Student: The target is the SET domain-containing protein from Thiolapillus brandeum: MHMDCMNPIFLTRDLAYRLDVRQSGIHGRGVFARQDFQTGDYIGTYWGTKAREVTPYTLHVQNEDGTLFLIEGRNLLRYINHSDDPNAEFDGIHLIARRCIVAGEEITFDYSAGEGISFTH

The starting minibinder is: QIPLTEEDGVEILMIILFISNIYNMSPENPKLKKAIASFLSTFGDQKKEAIDFVNSLSEEIQEKIIEEMDVDKEFLEKLKEILKEINQ

Predicted structure:
Amino acid sequence: MHMDCMNPIFLTRDLAYRLDVRQSGIHGRGVFARQDFQTGDYIGTYWGTKAREVTPYTLHVQNEDGTLFLIEGRNLLRYINHSDDPNAEFDGIHLIARRCIVAGEEITFDYSAGEGISFTH
Amino acid sequence: QIPLTEEDGVEILMIILFISNIYNMSPENPKLKKAIASFLSTFGDQKKEAIDFVNSLSEEIQEKIIEEMDVDKEFLEKLKEILKEINQ
């Protein structure tokens, strides 16, 4: 699915209909599902400001021409915690369910996979 | 639904500038306009209100945002032309 063929959800207010940020049993705050997601379902889109250095909320994105973008997250997806056995993954800046996620479950991704967020804490 | 606010206008402008950054492209690239249009379509009936809030941001706020997003004022003015086209 090309970016121009979908309606990405960037805004925190729009993400909040399907996601909740609260204290995590993993670390600090985490992102939790408010609804069920099936394998392959689109969850939301990460966005932020351009960063020059890695922080806990930095996403590394590589364009097709090989240029590297460091993004300091600014919506609620910046709170997603790491797991070695995650239920979600990024396709570029778009978060996709890697397997079924039930309402109330914490959403995680593997920080080291592809264009991952740097792990801290 | 939930009414838009001035803070939403700040976030909307930052997202528009973010979209331009990840495409690493000029305002004339048709992919940029299409991506911005796709984002704005998520507002449904509030699309015009969203654009109006972006346009109502004070010059001081706009200058802080373009500095934070590492773009210049000329680029912002060209993006405003794109918003006019989309709002038609």

Tutor: All structures and binding effects here are computed rather than measured, and would need testing by experiment.

Student: How do Q1Y and E11F together affect recognition of the target?

Tutor: Predicted recognition suffers greatly, and no reliable complex emerges. Binder Gln1 only grazes target Tyr17, but Glu11, in the first helix, rests against target Leu11 and Trp47 and hydrogen-bonds to the Thr12 backbone. Phenylalanine cannot make that bond, so E11F is the likelier cause.

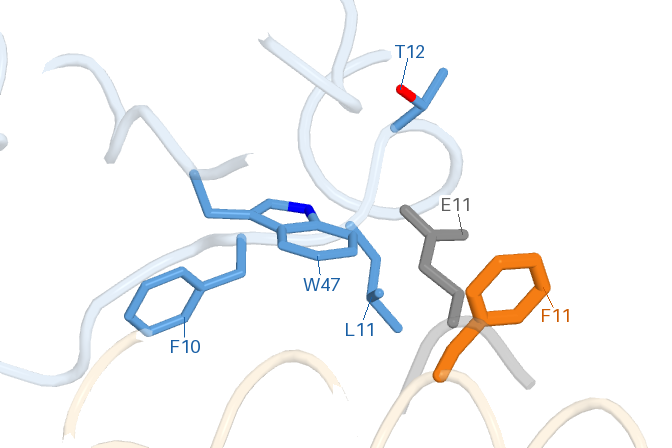
E11F near target Leu11, Thr12 and Trp47, with the old side chain gray, the new one orange and target residues blue. These views use one predicted model apiece and draw its polar contacts as dashes; only those that persist from model to model count as bonds in the text.

Student: Categorise E11V: affinity-enhancing, reducing or neutral?

Tutor: Affinity-reducing, by prediction. Valine still touches target Leu11 and Trp47 but loses the Thr12 bond. The binder shifts, and its Ile15 and Phe18 leave target Phe10. Glutamate's polar tip seems to hold the helix in register.

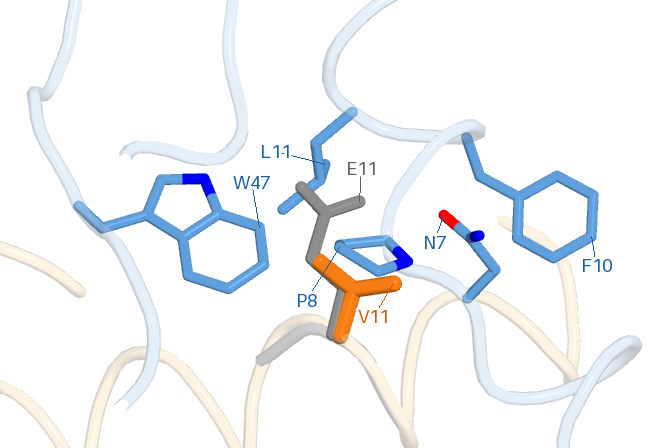
E11V near target Phe10, Leu11 and Trp47, with the old binder laid onto the new pose.

Student: Does E11K with N24F improve or worsen binding?

Tutor: It greatly worsens predicted binding, leaving no trustworthy pose. Lysine cannot accept the hydrogen bond from target Thr12, which probably matters more than changing loop residue Asn24, at the fringe of target Asp65.

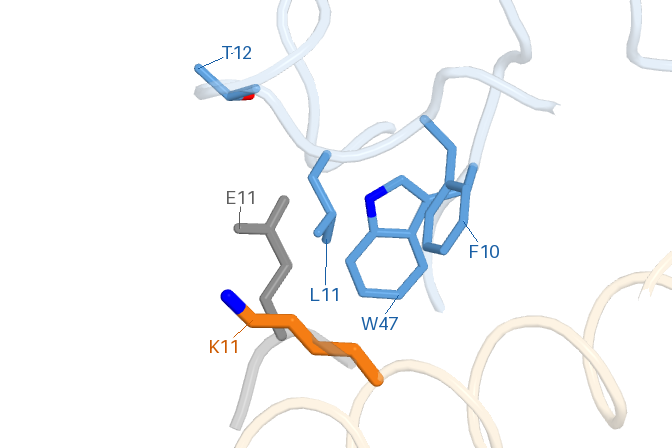
E11K near target Leu11, Thr12 and Trp47.

Student: What are M14Q and S38N likely to do?

Tutor: Likely enhance binding, so this becomes the parent sequence. Gln14 lies against target Trp47 as methionine did, with a more water-friendly tip. In the second helix, Asn38 brushes target Met6 and Asn7, where serine brushed Asn7 and Pro8. Binder Pro3 gains a backbone bond to target Arg13, and Glu11 nestles against target Thr12. Neither substitution can take sole credit.

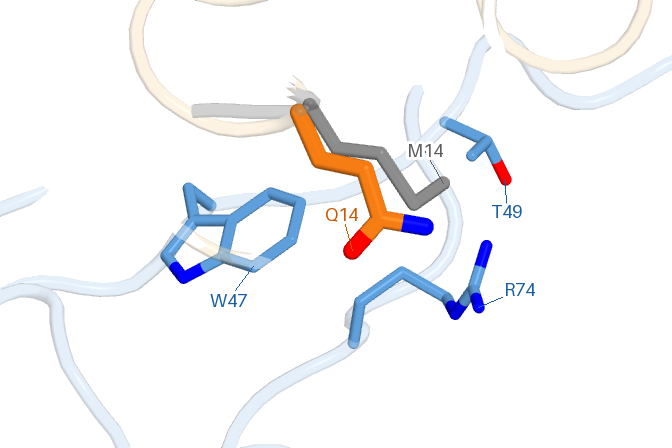
M14Q near target Trp47, Thr49 and Arg74.

Student: Is the Q14W, N38Q variant predicted to be the better binder?

Tutor: No, predicted worse. Trp14 reaches target Thr49 as well as Trp47, and Gln38 bonds to the target's Met6 backbone, but binder Glu68 loses Thr49. The bulky ring may crowd its neighbours.

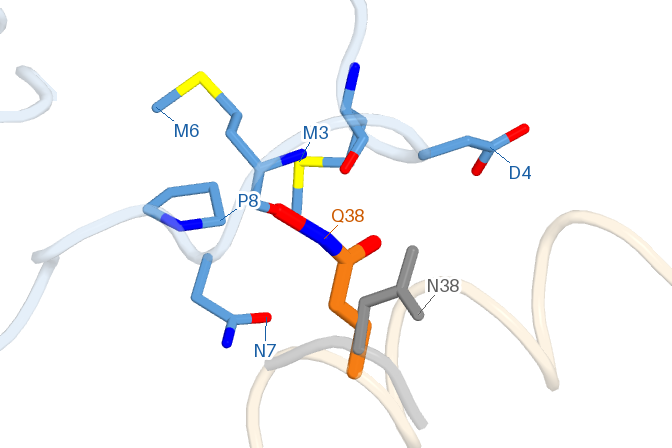
N38Q near target Met6, Asn7 and Pro8.

Student: How does I2K affect recognition?

Tutor: Predicted recognition suffers. This loop position keeps its backbone hydrogen bond to target Arg13, so the contacts offer no clear reason. A positive charge beside arginine may be unwelcome.

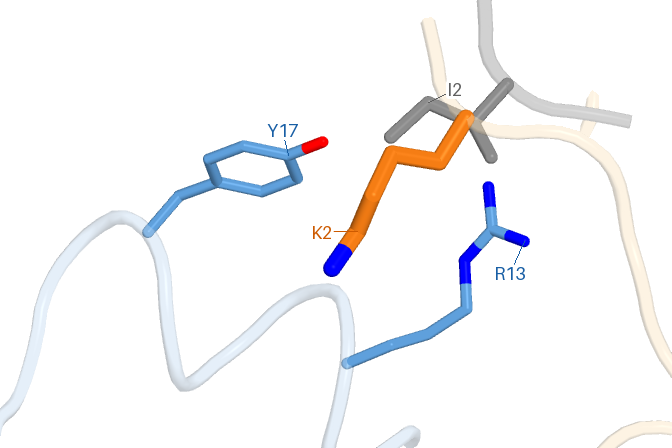
I2K near target Arg13 and Tyr17.

Student: How would you categorise E49T with N55M?

Tutor: Affinity-reducing in the model. Both sit in the third helix, with no lasting target contact before or after. Elsewhere, some contacts form while binder Glu11 loosens against target Thr12. Any effect is presumably indirect, perhaps through threonine's weaker preference for helices.

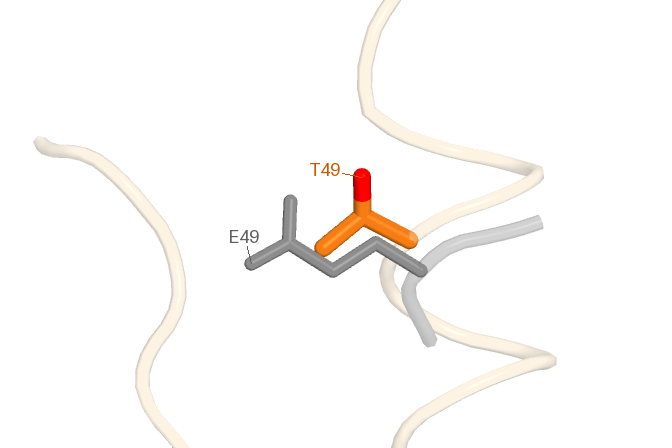
E49T, with no target residue close enough to be drawn.

Student: Does I19T improve or worsen binding?

Tutor: Neither; it is predicted neutral, and the parent sequence stays. Ile19, in the first helix, meets target Met3 and Phe10, whereas threonine only skims Ile9. Binder Phe18 picks up target Gly48, which may compensate.

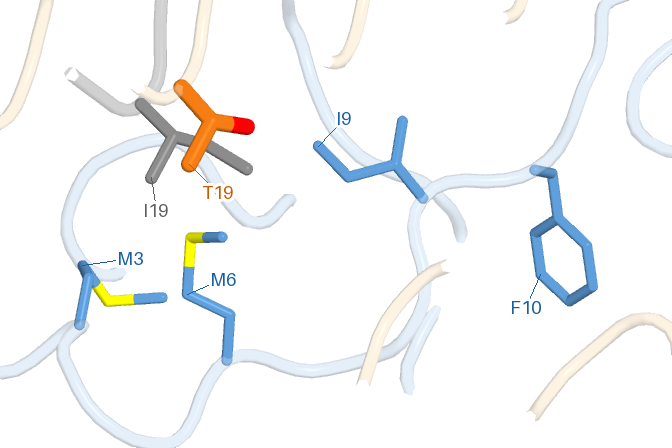
I19T near target Met3, Ile9 and Phe10.

Student: What's S41L likely to do?

Tutor: Likely diminish binding sharply. Serine and leucine both just graze target Asn7 from the second helix, so the contacts don't explain it. A larger, greasy side chain may suit this polar edge poorly.

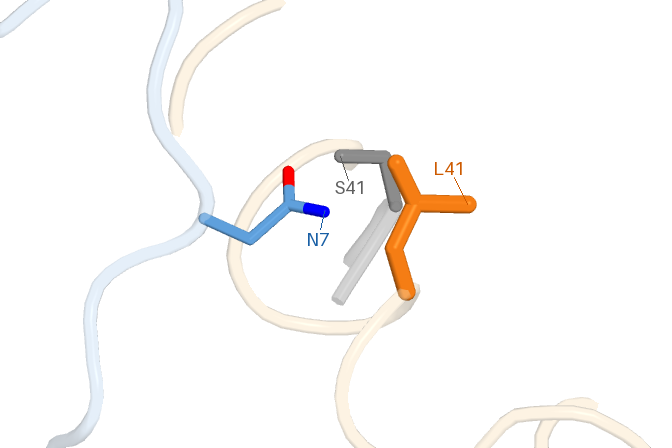
S41L near target Asn7.

Student: Is Q14M with F18L predicted to bind better?

Tutor: No, predicted far worse, with no dependable pose. Methionine beside target Trp47 was tolerated in the starting design, so suspicion falls on F18L. Binder Phe18 spans a hydrophobic patch of target Phe10, Trp47, Phe69, Ile71 and Ile93, which leucine probably covers less well.

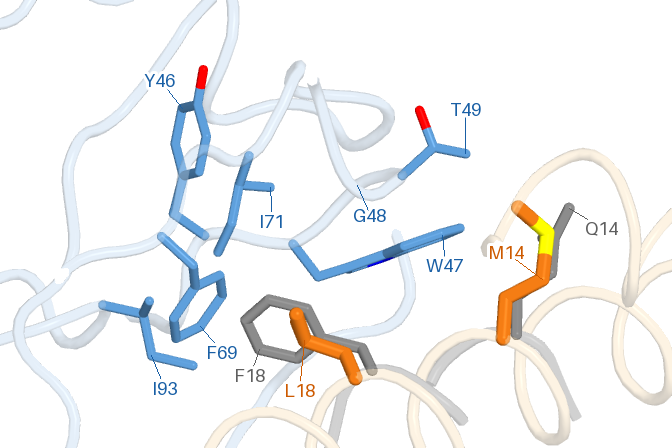
F18L and Q14M near target Trp47, Phe69, Ile71 and Ile93.

Student: What happens to recognition with I15R and K34R?

Tutor: It is predicted to suffer badly, and the binder finds no settled position. Its Ile15 sits among target Phe10, Leu11 and Trp47, where arginine would bury a charge. That seems more damaging than a conservative swap at Lys34, which has no stable target contact.

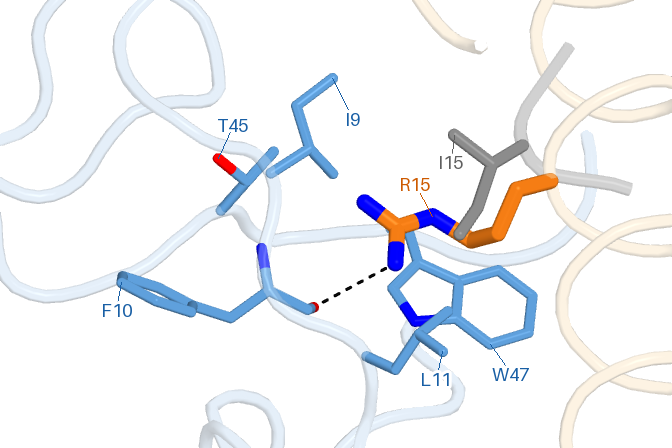
I15R near target Phe10, Leu11 and Trp47.

Student: Categorise Y23L with M69E.

Tutor: Predicted affinity-reducing. At the end of the first helix, leucine keeps little of tyrosine's contact with target Glu64. In the fourth helix, Glu69 touches target Thr49 as methionine did, but neighbouring Glu68 loses both Thr49 and its salt bridge to target Arg74. Either substitution could be responsible.

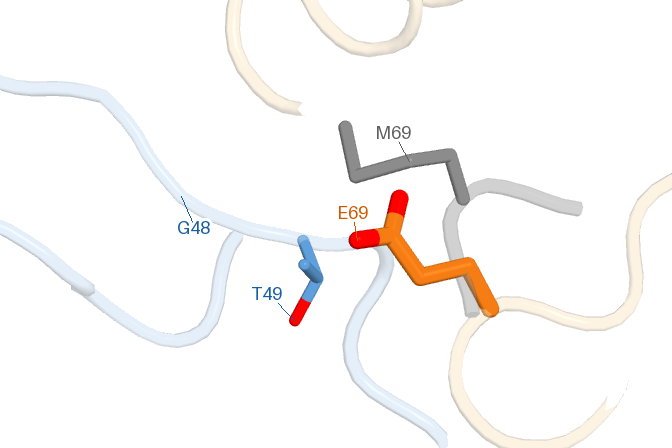
M69E near target Gly48 and Thr49.

Student: Do I2P and I22L improve or worsen binding?

Tutor: They improve predicted binding, giving a new parent sequence. Pro2 keeps the backbone bond to target Arg13 and may stiffen the loop. Leu22 gives up target Met3 but retains Phe69 and the backbone bond with Glu64, and leucine generally suits helices better than isoleucine. Their contributions cannot be separated.

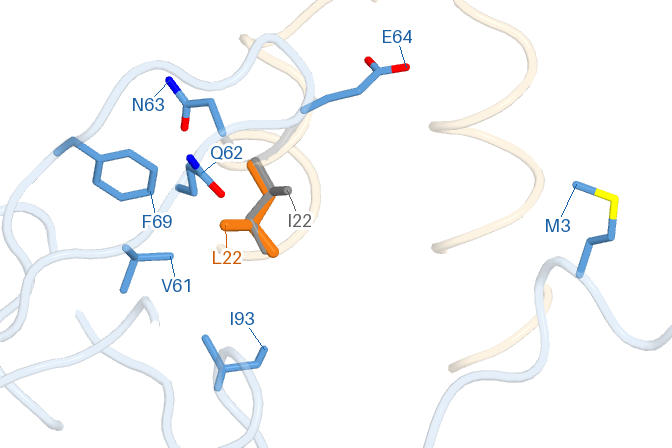
I22L near target Met3, Glu64 and Phe69.

Student: What's L4G likely to do?

Tutor: Likely diminish binding severely; no credible complex remains. Binder Leu4 leans on target Arg13. Glycine removes that support and probably loosens the loop that bonds to the arginine.

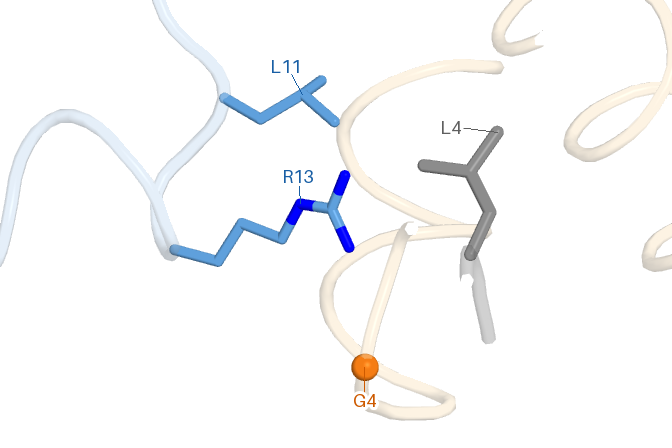
L4G near target Leu11 and Arg13, with the variant laid onto the earlier design's pose.

Student: Is the Y23G, F39M variant predicted to be better?

Tutor: No, predicted worse. Binder Tyr23 rests on target Glu64, and Phe39, in the second helix, on target Ile9. Neither replacement holds any target contact, and new contacts from binder Phe18 and Leu22 apparently don't make up for the rings.

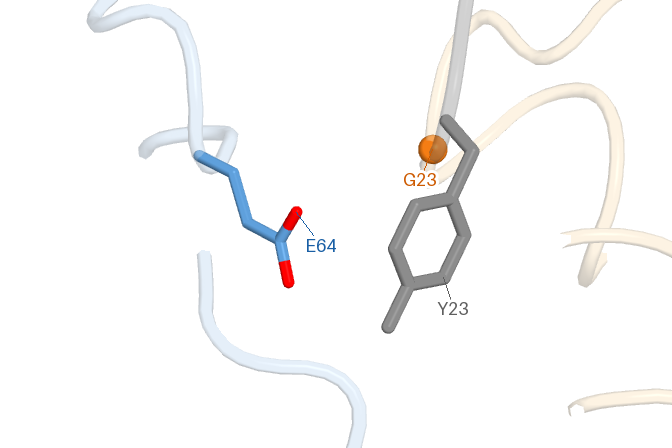
Y23G near target Glu64.

Student: How do F18V and L22I affect recognition?

Tutor: Predicted recognition suffers. Val18 keeps target Ile71 but loses Trp47 and Ile93, while Ile22 keeps Glu64 and Phe69 and adds Val61. The binder's salt bridge to target Arg74 also goes. Shrinking Phe18 again looks costly, though this pair also undoes I22L.

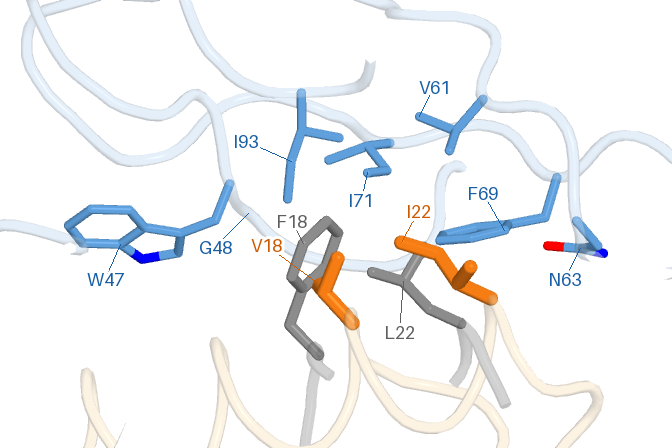
L22I and F18V near target Trp47, Val61, Phe69, Ile71 and Ile93.

Student: Which category does K34L fall into?

Tutor: Affinity-neutral, by prediction, so it isn't carried forward. Neither lysine nor leucine holds on to the target from this second-helix position, and the contact changes elsewhere seem to balance out.

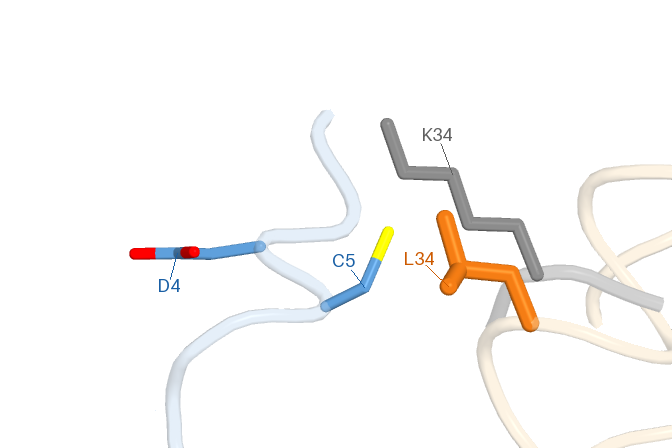
K34L near target Asp4 and Cys5.

Student: Does D8I improve or worsen binding?

Tutor: It worsens predicted binding greatly, with no convincing pose. Binder Asp8, early in the first helix, touches target Leu11 and forms a salt bridge with Arg13. Isoleucine cannot pair with that charge, which probably explains the loss.

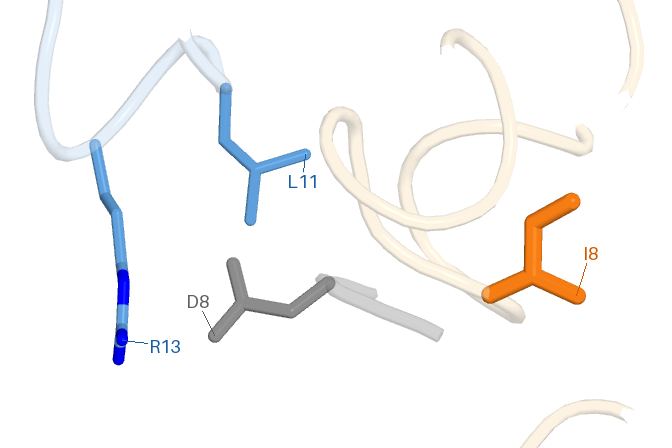
D8I near target Leu11 and Arg13, with the variant laid onto the earlier design's pose.

Student: What's F43Q likely to do?

Tutor: Likely enhance binding, so it is kept. Glutamine trades this second-helix position's contact with target Leu11 for a hydrogen bond to Asp14. Binder Ile15 moves from target Ile9 onto Phe10 and Leu11, and Phe18 regains Phe10, although Pro3 loses its bond to target Arg13. A polar partner here seems to let the hydrophobic core seat better.

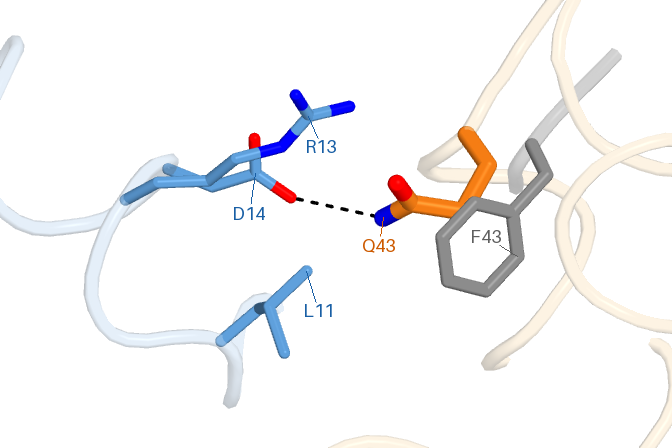
F43Q near target Leu11, Arg13 and Asp14.

Student: Which design is best overall?

Tutor: That one, carrying I2P, M14Q, I22L, S38N and F43Q. It has a confidently modelled interface and is predicted to bind far better than the start: QPPLTEEDGVEILQIILFISNLYNMSPENPKLKKAIANFLSTQGDQKKEAIDFVNSLSEEIQEKIIEEMDVDKEFLEKLKEILKEINQ

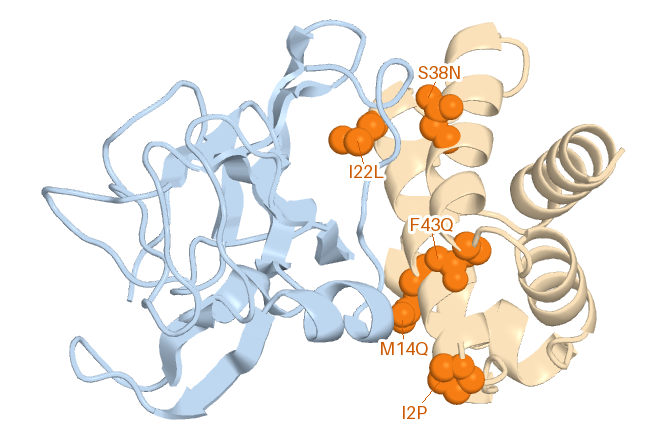
The whole final complex, target pale blue and binder pale orange, with side chains that differ from the start as orange spheres.

Student: So what does this target want from a binder?

Tutor: The predictions favor a hydrophobic core on the first helix, with Ile15 and the large ring of Phe18 covering the patch around target Phe10 and Trp47. Polar anchors flank it: Glu11 bonds to target Thr12, Asp8 pairs with target Arg13, and Gln43 reaches target Asp14. Binder Leu4 supports the Arg13 contact with its nonpolar bulk.

Toward the edges, they favor small, polar Ser41 and, on evidence from paired substitutions only, Pro2, Gln14, Leu22, Asn38 and the aromatic Tyr23 and Phe39. Binder positions 19 and 34 look more tolerant.

The predictions argue against replacing the acids at binder positions 8 and 11, shrinking Leu4 or Phe18, placing positive charge at 2 or 15, and adding greasy bulk at 14 or 41.